# Antibody Fv edits against a DUF3027 protein

The target is a DUF3027 domain-containing protein from Pseudomonadota, possibly a single domain of it.

Target sequence: MNELSESLEHLYACHDRWIGRVNRDKSVEDPPDEWVWNQCESCRYWIPLTGKFRTDWGGCSNRESAFDGVLRFAHDGCDKFEEKATDSE

Starting antibody Fv: VH: QVQLVQSGAEVKKPGASVKVSCKVSGYDFDEYSHHWVRQAPGKGLEWMGGFIATYGKTIYAQKFQGRVTMTEDTSTDTAYMELSSLRSEDTAVYYCATANEYVSSPAAFDPWGRGTLVTVSS VL: QSALTQPPSASGSPGQSVTISCTGTSSDPSKLGKVSWYQQHPGKAPKLMIYEDSKRPSGVPDRFSGSKSGNTASLTVSGLQAEDEADYYCSSEDRRHQEYVFGTGTKVTVL

This is the structural model for those sequences.
């Protein structure tokens, strides 16, 4: 492992700092049911990072979202979620 | 050492209810999700539902909606699954399984309990 | 109920490779999410072999590999050994019905 981007120690440290910025605070009383399903990684506008963070972190590309251009946790979300396109569209 | 210890085998008549327990040790119970999966003899795995720790929400497979209740008791680190109005086709091994949705989506189930056989016969 | 489609069986000789497919539901094939794979020996609980399409948990040998392309995920078992004879299940989410689903299962036989 020659690159910091492949170092688990470095990546875990990044994750620990970044996870404190999630929009969906799980301590909120009675969170909406859609938080289980409508997450950034399932959103039409999700652009994942590469490498070992491919499934955990990505960028939001929705210009209508307050989080456009922001690094997002895969299981975070916002009120501008859209399903990925299907063959019927 | 993580352990999921399930309650013992049950024999039930049609129309009864069963409540299966899953006692957890070796991790902080409140940080992880607990799901229930059953397997009829000679058949495949069937997800029944789970408590999603990330959001404090219980979700049920549509097939079991109205017949299943999944609860957790954090004072004893025990998850429960209760299935009512039992029929012979509910004969199965019932597994509890651990997931962490902050780490994986969809939930990757690891580890699993050893299973609880519930037999429904007249 | 919906299930991911797997072939009912697959076989290979020791040292060969076996590949098992897992295809999303026919109602929404473009939405096969992240896939996990489980190995189950008779009388035992399932064991997680692959998660998030291609990641291996600690303790799973690298001869187990996963991939996904389009609506189909694949588990490949290379260097087939006698202990690899088991049932294999994939799993993923079914977003339309808001549930997690398992595949129909594949019995792998080592000849």
């Amino acid at each position: 492992m020659n690159e910091l981007s492949e170092s688990l120690e470095h990546l875990y440290a990044c994750h620990d700092r970044w996870i404190g910025r999630v929009n969906r605070d799980k301590s909120v009383e009675d969170p909406p049911d859609e938080w289980v399903w409508n997450q950034c990684e399932s959103c039409r506008y999700w652009i994942p990072l590469t490498g070992k963070f491919r499934t955990d972190w990505g960028g939001c590309s929705n210009r209508e979202s307050a989080f456009d251009g922001v690094l997002r946790f895969a299981h975070d979300g916002c009120d501008k979620f859209e399903e990925k396109a299907t063959d019927s569209e | 050492q993580v352990q999921l210890v399930q309650s013992g085998a049950e024999v039930k008549k049609p129309g009864a209810s069963v409540k299966v327990s899953c006692k957890v040790s070796g991790y902080d119970f409140d940080e992880y999700s607990h799901h229930w999966v059953r397997q009829a003899p000679g058949k495949g795995l069937e997800w029944m539902g789970g408590f999603i720790a990330t959001y404090g929400k219980t979700i049920y497979a549509q097939k079991f909606q109205g017949r299943v209740t999944m609860t957790e008791d954090t004072s004893t680190d025990t998850a429960y699954m209760e299935l009512s109005s039992l029929r012979s086709e509910d004969t199965a091994v019932y597994y509890c399984a651990t997931a962490n949705e902050y780490v994986s989506s969809p939930a990757a189930f690891d580890p699993w309990g050893r299973g609880t056989l519930v037999t429904v016969s007249s | 109920q919906s299930a991911l489609t797997q072939p009912p069986s697959a076989s290979g000789s020791p040292g060969q490779s076996v590949t098992i497919s897992c295809t999303g539901t026919s109602s929404d094939p473009s939405k096969l999410g992240k896939v996990s794979w489980y190995q189950q020996h008779p009388g035992k609980a399932p064991k997680l072999m692959i998660y998030e399409d291609s990641k291996r948990p600690s303790g799973v040998p690298d001869r187990f590999s996963g991939s996904k392309s389009g609506n189909t995920a694949s588990l490949t078992v290379s260097g087939l050994q006698a202990e690899d004879e088991a049932d294999y299940y994939c799993s993923s989410e079914d977003r339309r019905h808001q549930e997690y689903v398992f595949g129909t299962g594949t019995k792998v036989t080592v000849l």

The site spans helices and loops, mixing aromatic residues such as Trp35, Trp37 and Phe73 with acidic ones such as Asp33, Glu41 and Glu83. Numbering runs sequentially along each chain, not by an antibody scheme. Every structure and outcome here is predicted, and nothing is measured. Each candidate is built on and compared with the template, the best design so far.

## Heavy-chain tyrosine 102 to leucine, light-chain tyrosine 100 to valine

Heavy-chain Tyr102 rests against target Lys26 and Phe73, and light-chain Tyr100 against target Trp37. The pair is predicted to be tolerated, without displacing the template. Both smaller side chains largely withdraw, but neighbours pick up packing on Lys26 and Trp37, which may compensate.

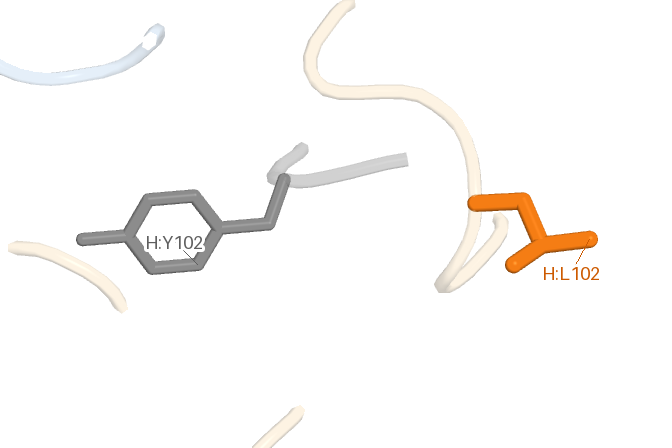
Heavy-chain tyrosine 102 to leucine, with the old side chain gray and the new orange; target residues, blue in these close-ups, are too distant to appear. Each close-up shows one of several predicted models, with close polar atoms joined by dashes; the text counts only contacts that most of the models share.

## Heavy-chain tyrosine 55 to phenylalanine

Tyr55, in CDR-H2, packs against target Trp35 and Val36 and hydrogen-bonds to Gln39 and the His75 backbone. The edit is expected to reduce affinity. No reliable pose emerges, perhaps because this template depends on the hydroxyl's bonds.

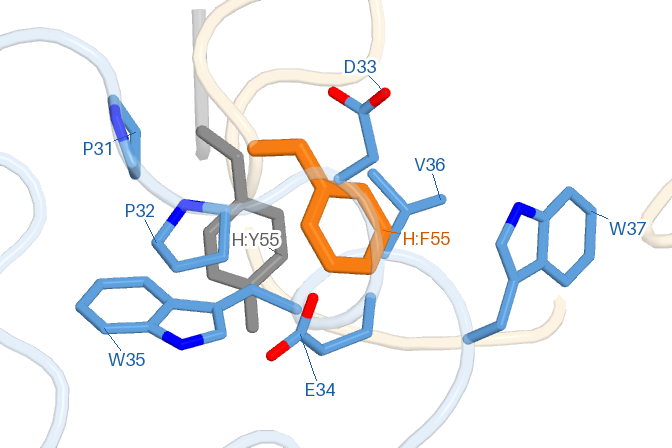
Heavy-chain tyrosine 55 to phenylalanine, overlaid on the template's pose near target Trp35 and Val36.

## Light-chain glutamate 99 to aspartate

Glu99, in CDR-L3, only grazes target Trp37. Shortening it is predicted to be damaging. The binding pose becomes uncertain, which so marginal a contact does not explain.

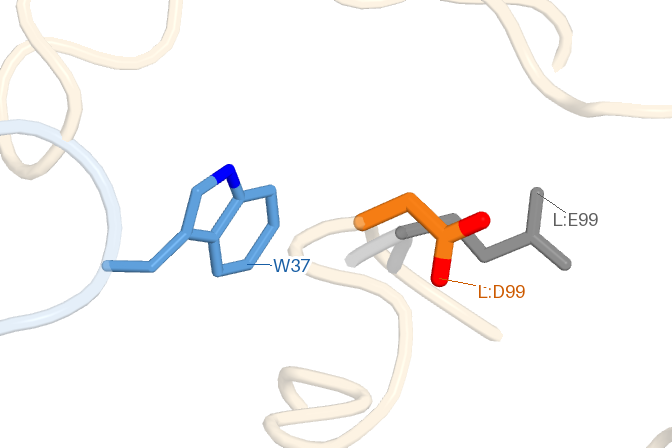
Light-chain glutamate 99 to aspartate, overlaid on the template's pose beside target Trp37.

## Light-chain glutamate 93 to glycine and arginine 95 to serine

Glu93 brushes target Trp37 and Ser42. Arg95 hydrogen-bonds to target Asn38, Ser42 and the Trp37 backbone, and forms a salt bridge with Glu83. The result is a predicted loss, with no dependable pose. Losing the arginine's network is a plausible cause, though glycine could also loosen the loop.

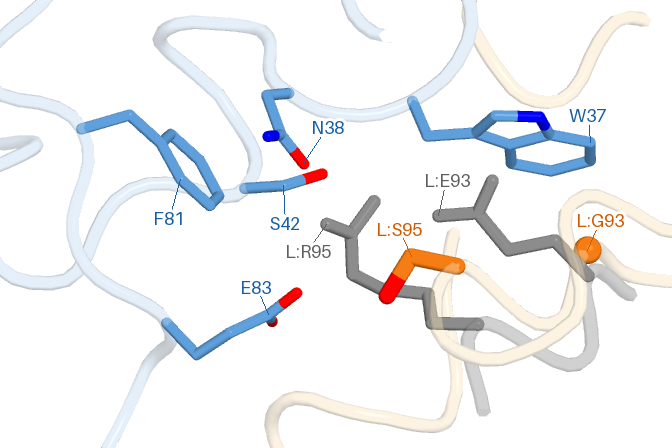
Light-chain glutamate 93 to glycine and arginine 95 to serine, overlaid on the template's pose near target Trp37, Ser42 and Glu83.

## Heavy-chain tyrosine 55 to methionine, light-chain serine 54 to phenylalanine

Heavy-chain Tyr55 supplies its ring packing and hydrogen bonds, while light-chain Ser54 hardly reaches target Arg54. Together the edits are expected to reduce affinity. The complex cannot be modelled with confidence. Methionine lacks both ring and hydroxyl, but the added light-chain bulk may share the blame.

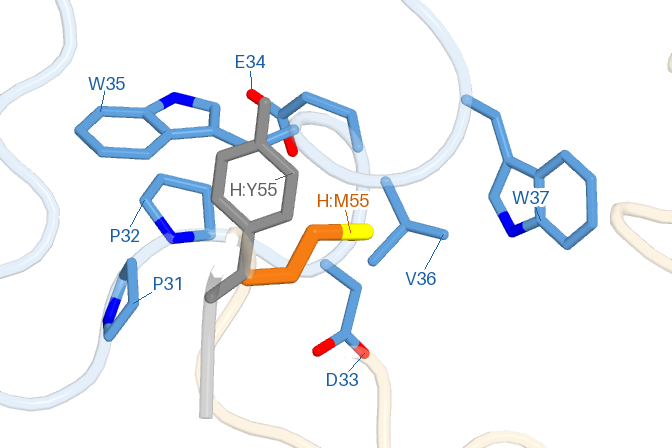
Heavy-chain tyrosine 55 to methionine, overlaid on the template's pose near target Trp35 and Val36.

## Heavy-chain lysine 57 to tryptophan

Lys57 forms salt bridges with target Asp30 and Asp33 and hydrogen-bonds to the Pro31 backbone. Tryptophan is predicted to be damaging. No convincing pose remains, probably because a bulky neutral ring suits this acidic patch poorly.

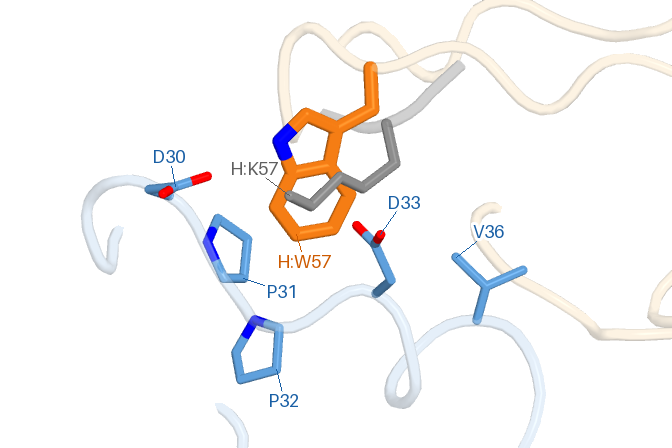
Heavy-chain lysine 57 to tryptophan, overlaid on the template's pose near target Asp30, Pro31 and Asp33.

## Heavy-chain threonine 54 to arginine, light-chain glutamate 99 to alanine

Heavy-chain Thr54 skims target Lys26, and light-chain Glu99 skims target Trp37. This candidate is a predicted gain and becomes the template. Heavy-chain Arg54 makes a backbone-to-backbone hydrogen bond with Lys26 and packs against Phe73, as heavy-chain Tyr102 leaves both. Light-chain Ala99 stays peripheral. The arginine's reach may help, as may removing a negative charge near an acidic target.

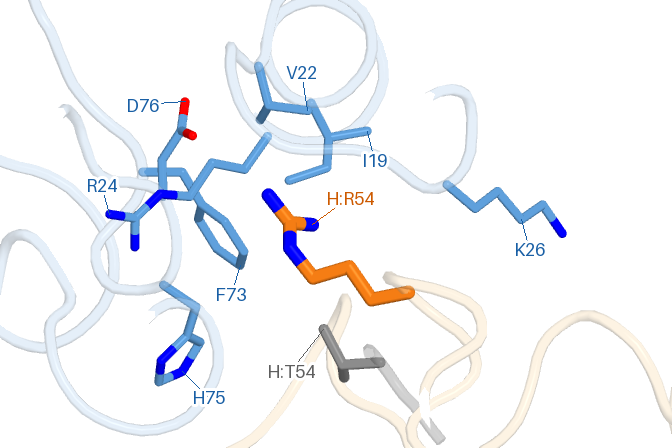
Heavy-chain threonine 54 to arginine, with target Arg24, Lys26, Phe73 and His75.

## Heavy-chain arginine 54 to threonine, light-chain tyrosine 100 to phenylalanine

Heavy-chain Arg54 holds target Lys26 and Phe73, and light-chain Tyr100 lies against target Trp37. The pair is expected to reduce affinity. Phe100 keeps its packing, whereas Thr54 gives up the arginine's contacts and heavy-chain Tyr55 loses hydrogen bonds to target Trp35 and Gln39. This supports a role for arginine without isolating it.

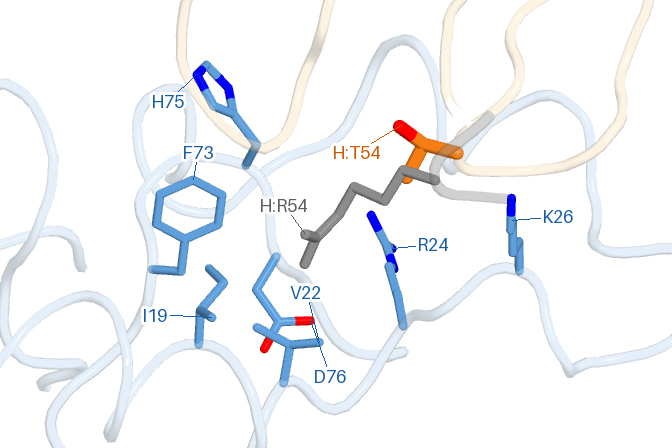
Heavy-chain arginine 54 to threonine, with target Lys26, Phe73 and His75.

## Heavy-chain valine 103 to tyrosine, light-chain glutamate 93 to arginine

Heavy-chain Val103 makes only glancing contact with target Asp56, as does light-chain Glu93 with target Trp37 and Ser42. The edits are predicted to be advantageous, and both carry forward.

Heavy-chain Tyr103 packs against target Tyr12 and His15 and hydrogen-bonds to Asp16. Light-chain Arg93 lies on target Trp37, hydrogen-bonds to Gln39 and the Val36 backbone, and forms a salt bridge with Glu41. Reversing the charge near Glu41 and extending a ring to the His15 helix could each contribute.

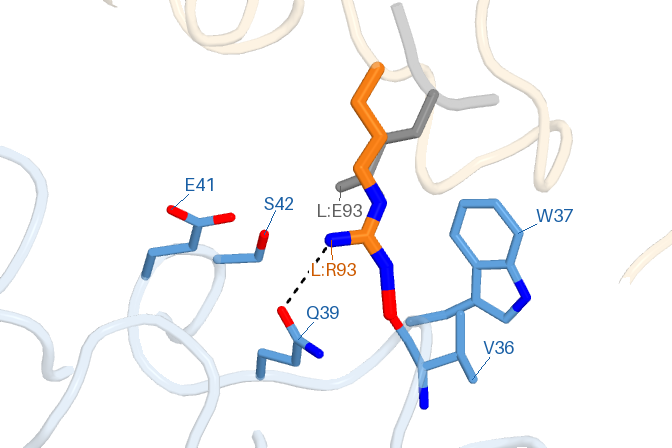
Light-chain glutamate 93 to arginine, with target Val36, Trp37, Gln39 and Glu41.

## Heavy-chain lysine 57 to arginine, light-chain arginine 93 to leucine

Heavy-chain Lys57 pairs with target Asp30 and Asp33 and packs against Pro31, Asp33 and Val36. Light-chain Arg93 engages target Val36, Trp37, Gln39 and Glu41. A large predicted loss follows. Arg57 keeps the polar contacts but loses the packing, while Leu93 keeps only the Trp37 packing. Stripping the polar network from position 93 is a likely cost, though the edits cannot be separated.

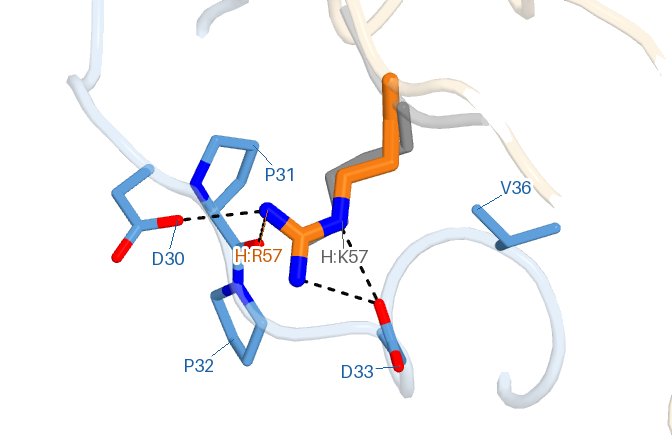
Heavy-chain lysine 57 to arginine, with target Asp30, Pro31, Asp33 and Val36.

## Light-chain aspartate 28 to valine

Asp28, in CDR-L1, has no consistent target contact. Valine is predicted to be tolerated, and the template stands. It makes no lasting contact either, which probably explains the indifference.

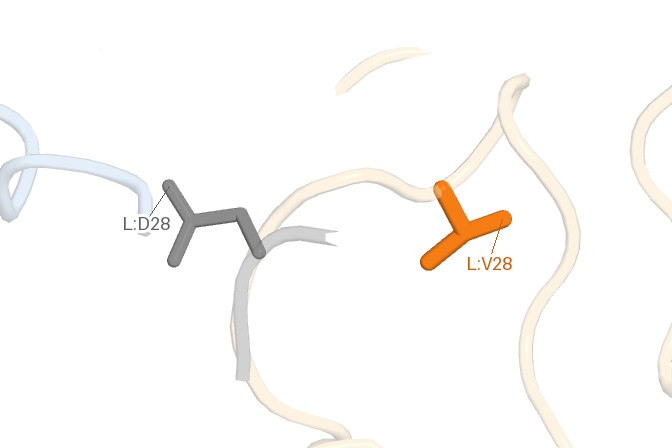
Light-chain aspartate 28 to valine, with no target residue near enough to show.

## Light-chain tyrosine 100 to histidine

Tyr100 packs against target Trp37. Predicted affinity is essentially unchanged, so tyrosine stays. Histidine only grazes Trp37, and light-chain Arg93 loses its bonds to target Gln39 and Glu41 while light-chain Lys34 gains packing on Glu41. Those particular arginine bonds therefore seem dispensable in this setting.

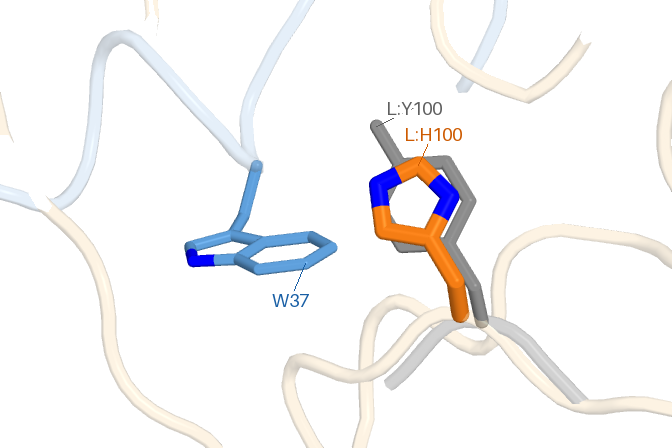
Light-chain tyrosine 100 to histidine, beside target Trp37.

## Light-chain lysine 34 to tyrosine and arginine 93 to histidine

Both old residues form salt bridges with target Glu41, and Lys34 also hydrogen-bonds to the target's Thr55 backbone. The candidate is expected to reduce affinity. Tyr34 retains only packing on Thr55, His93 scarcely reaches the target, and light-chain Lys55 loses its salt bridge with target Asp56. Leaving Glu41 without either positive partner is a likely reason.

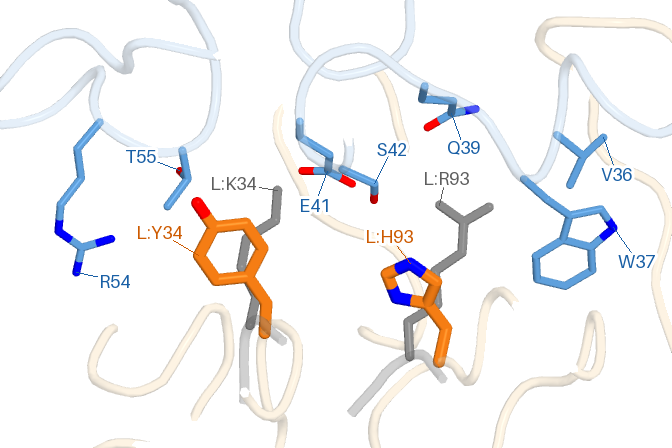
Light-chain lysine 34 to tyrosine and arginine 93 to histidine, with target Trp37, Glu41 and Thr55.

## Heavy-chain tyrosine 55 to phenylalanine, in the current template

Tyr55 now packs against target Arg24, Trp35 and Val36 and hydrogen-bonds to the His75 backbone. Here the edit is expected to enhance affinity, giving a new template. Phenylalanine preserves the packing, while heavy-chain Arg54 gains hydrogen bonds to the target's Arg24 and His75 backbones. Arginine apparently takes over the hydroxyl's role, an option missing when this same edit sat beside threonine.

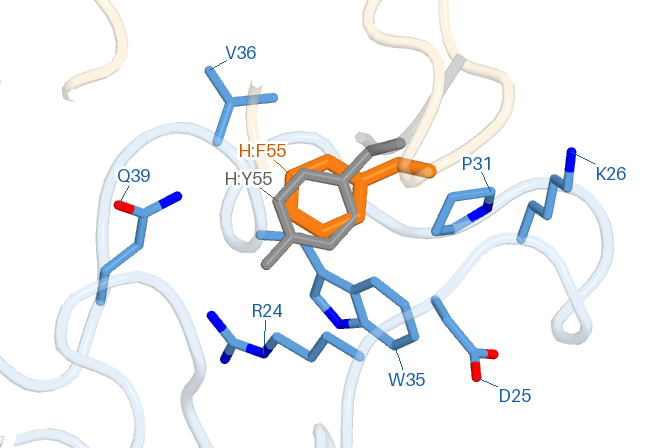
Heavy-chain tyrosine 55 to phenylalanine, with target Arg24, Trp35, Val36 and Gln39.

## Heavy-chain tyrosine 102 to valine and serine 104 to arginine

Tyr102 packs against target Ile19 and bonds through its backbone to target His15, while Ser104 brushes target His75. The pair is predicted to be neutral and is not kept. Valine preserves both contacts, suggesting that the ring is unnecessary, and Arg104 finds no stable partner.

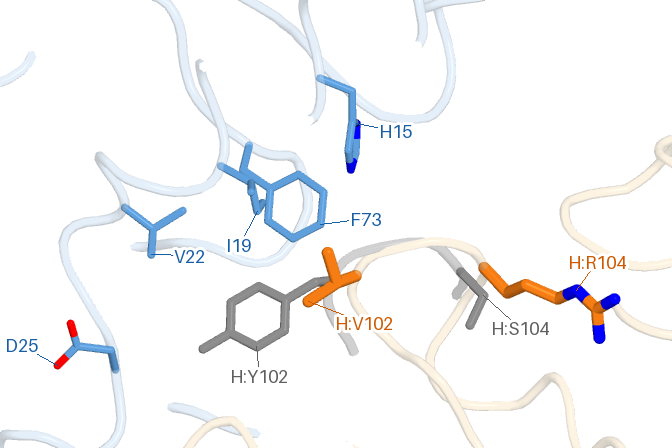
Heavy-chain tyrosine 102 to valine and serine 104 to arginine, with target His15, Ile19 and Phe73.

## Light-chain serine 30 to threonine

Ser30 makes no persistent target contact. Threonine is predicted to be tolerated, leaving the template in place. It too stays clear of the target, and a new salt bridge from light-chain Arg96 to target Glu83 brings no evident benefit.

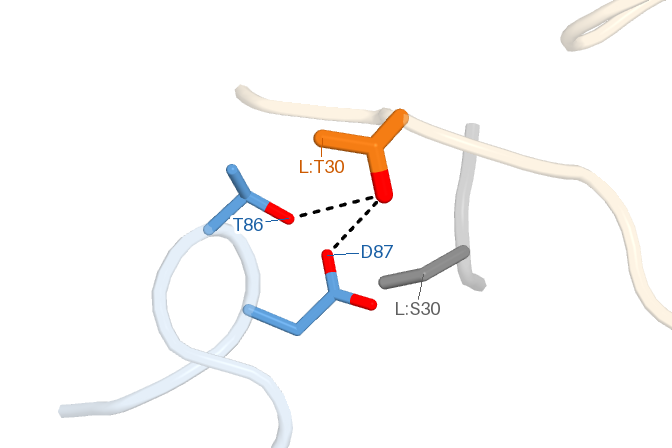
Light-chain serine 30 to threonine, near target Thr86 and Asp87.

## Heavy-chain proline 106 to threonine, light-chain tyrosine 100 to threonine

Heavy-chain Pro106 rests against target His75, and light-chain Tyr100 against target Trp37. These edits give a predicted loss. Thr106 keeps its packing, but Thr100 largely withdraws. Light-chain Lys34 loses target His75, and light-chain Lys55 its salt bridge with target Asp56. Since position 100 accepts valine and histidine in earlier candidates, losing proline's rigidity is a reasonable but unproven explanation.

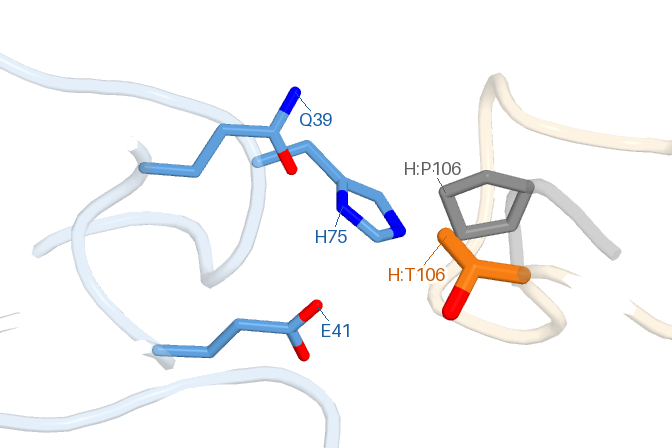
Heavy-chain proline 106 to threonine, with target Gln39, Glu41 and His75.

## The resulting design and the target's preferences

The best design carries heavy-chain Arg54, Phe55 and Tyr103 with light-chain Arg93 and Ala99. It is predicted to be far better than the start, although its modelled interface is only moderately confident.

Final sequence: VH: QVQLVQSGAEVKKPGASVKVSCKVSGYDFDEYSHHWVRQAPGKGLEWMGGFIARFGKTIYAQKFQGRVTMTEDTSTDTAYMELSSLRSEDTAVYYCATANEYYSSPAAFDPWGRGTLVTVSS VL: QSALTQPPSASGSPGQSVTISCTGTSSDPSKLGKVSWYQQHPGKAPKLMIYEDSKRPSGVPDRFSGSKSGNTASLTVSGLQAEDEADYYCSSRDRRHQAYVFGTGTKVTVL

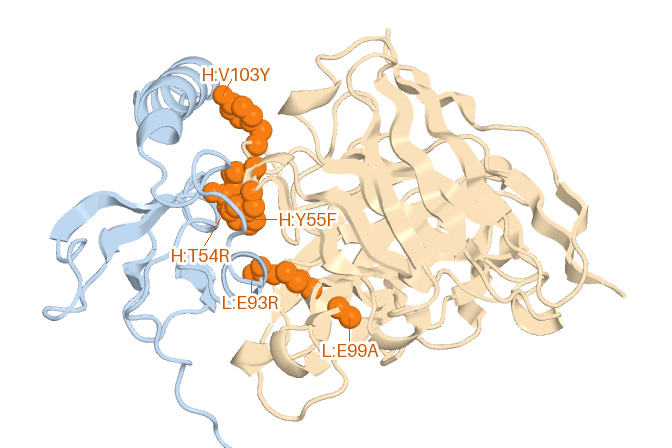
The final complex, with the target pale blue, the binder pale orange and side chains that differ from the start as orange spheres.

The predictions favor positive side chains facing the target's acids: heavy-chain Lys57 at Asp33, light-chain Lys34 and Arg93 at Glu41, and light-chain Arg95 at Glu83. They also favor an aromatic ring at heavy-chain 55 against target Trp35 and Val36, with a nearby donor for the His75 backbone. Phenylalanine is preferred there only in the template with heavy-chain Arg54. Heavy-chain Tyr103 appears to suit target His15 and Asp16, though its contribution is never isolated.

The predictions argue against neutralizing those positive residues and, less firmly, against replacing heavy-chain Pro106 or placing aspartate at light-chain 99. Heavy-chain 102 and 104 and light-chain 28, 30 and 100 accept some variation, with no predicted gain from the substitutions tried.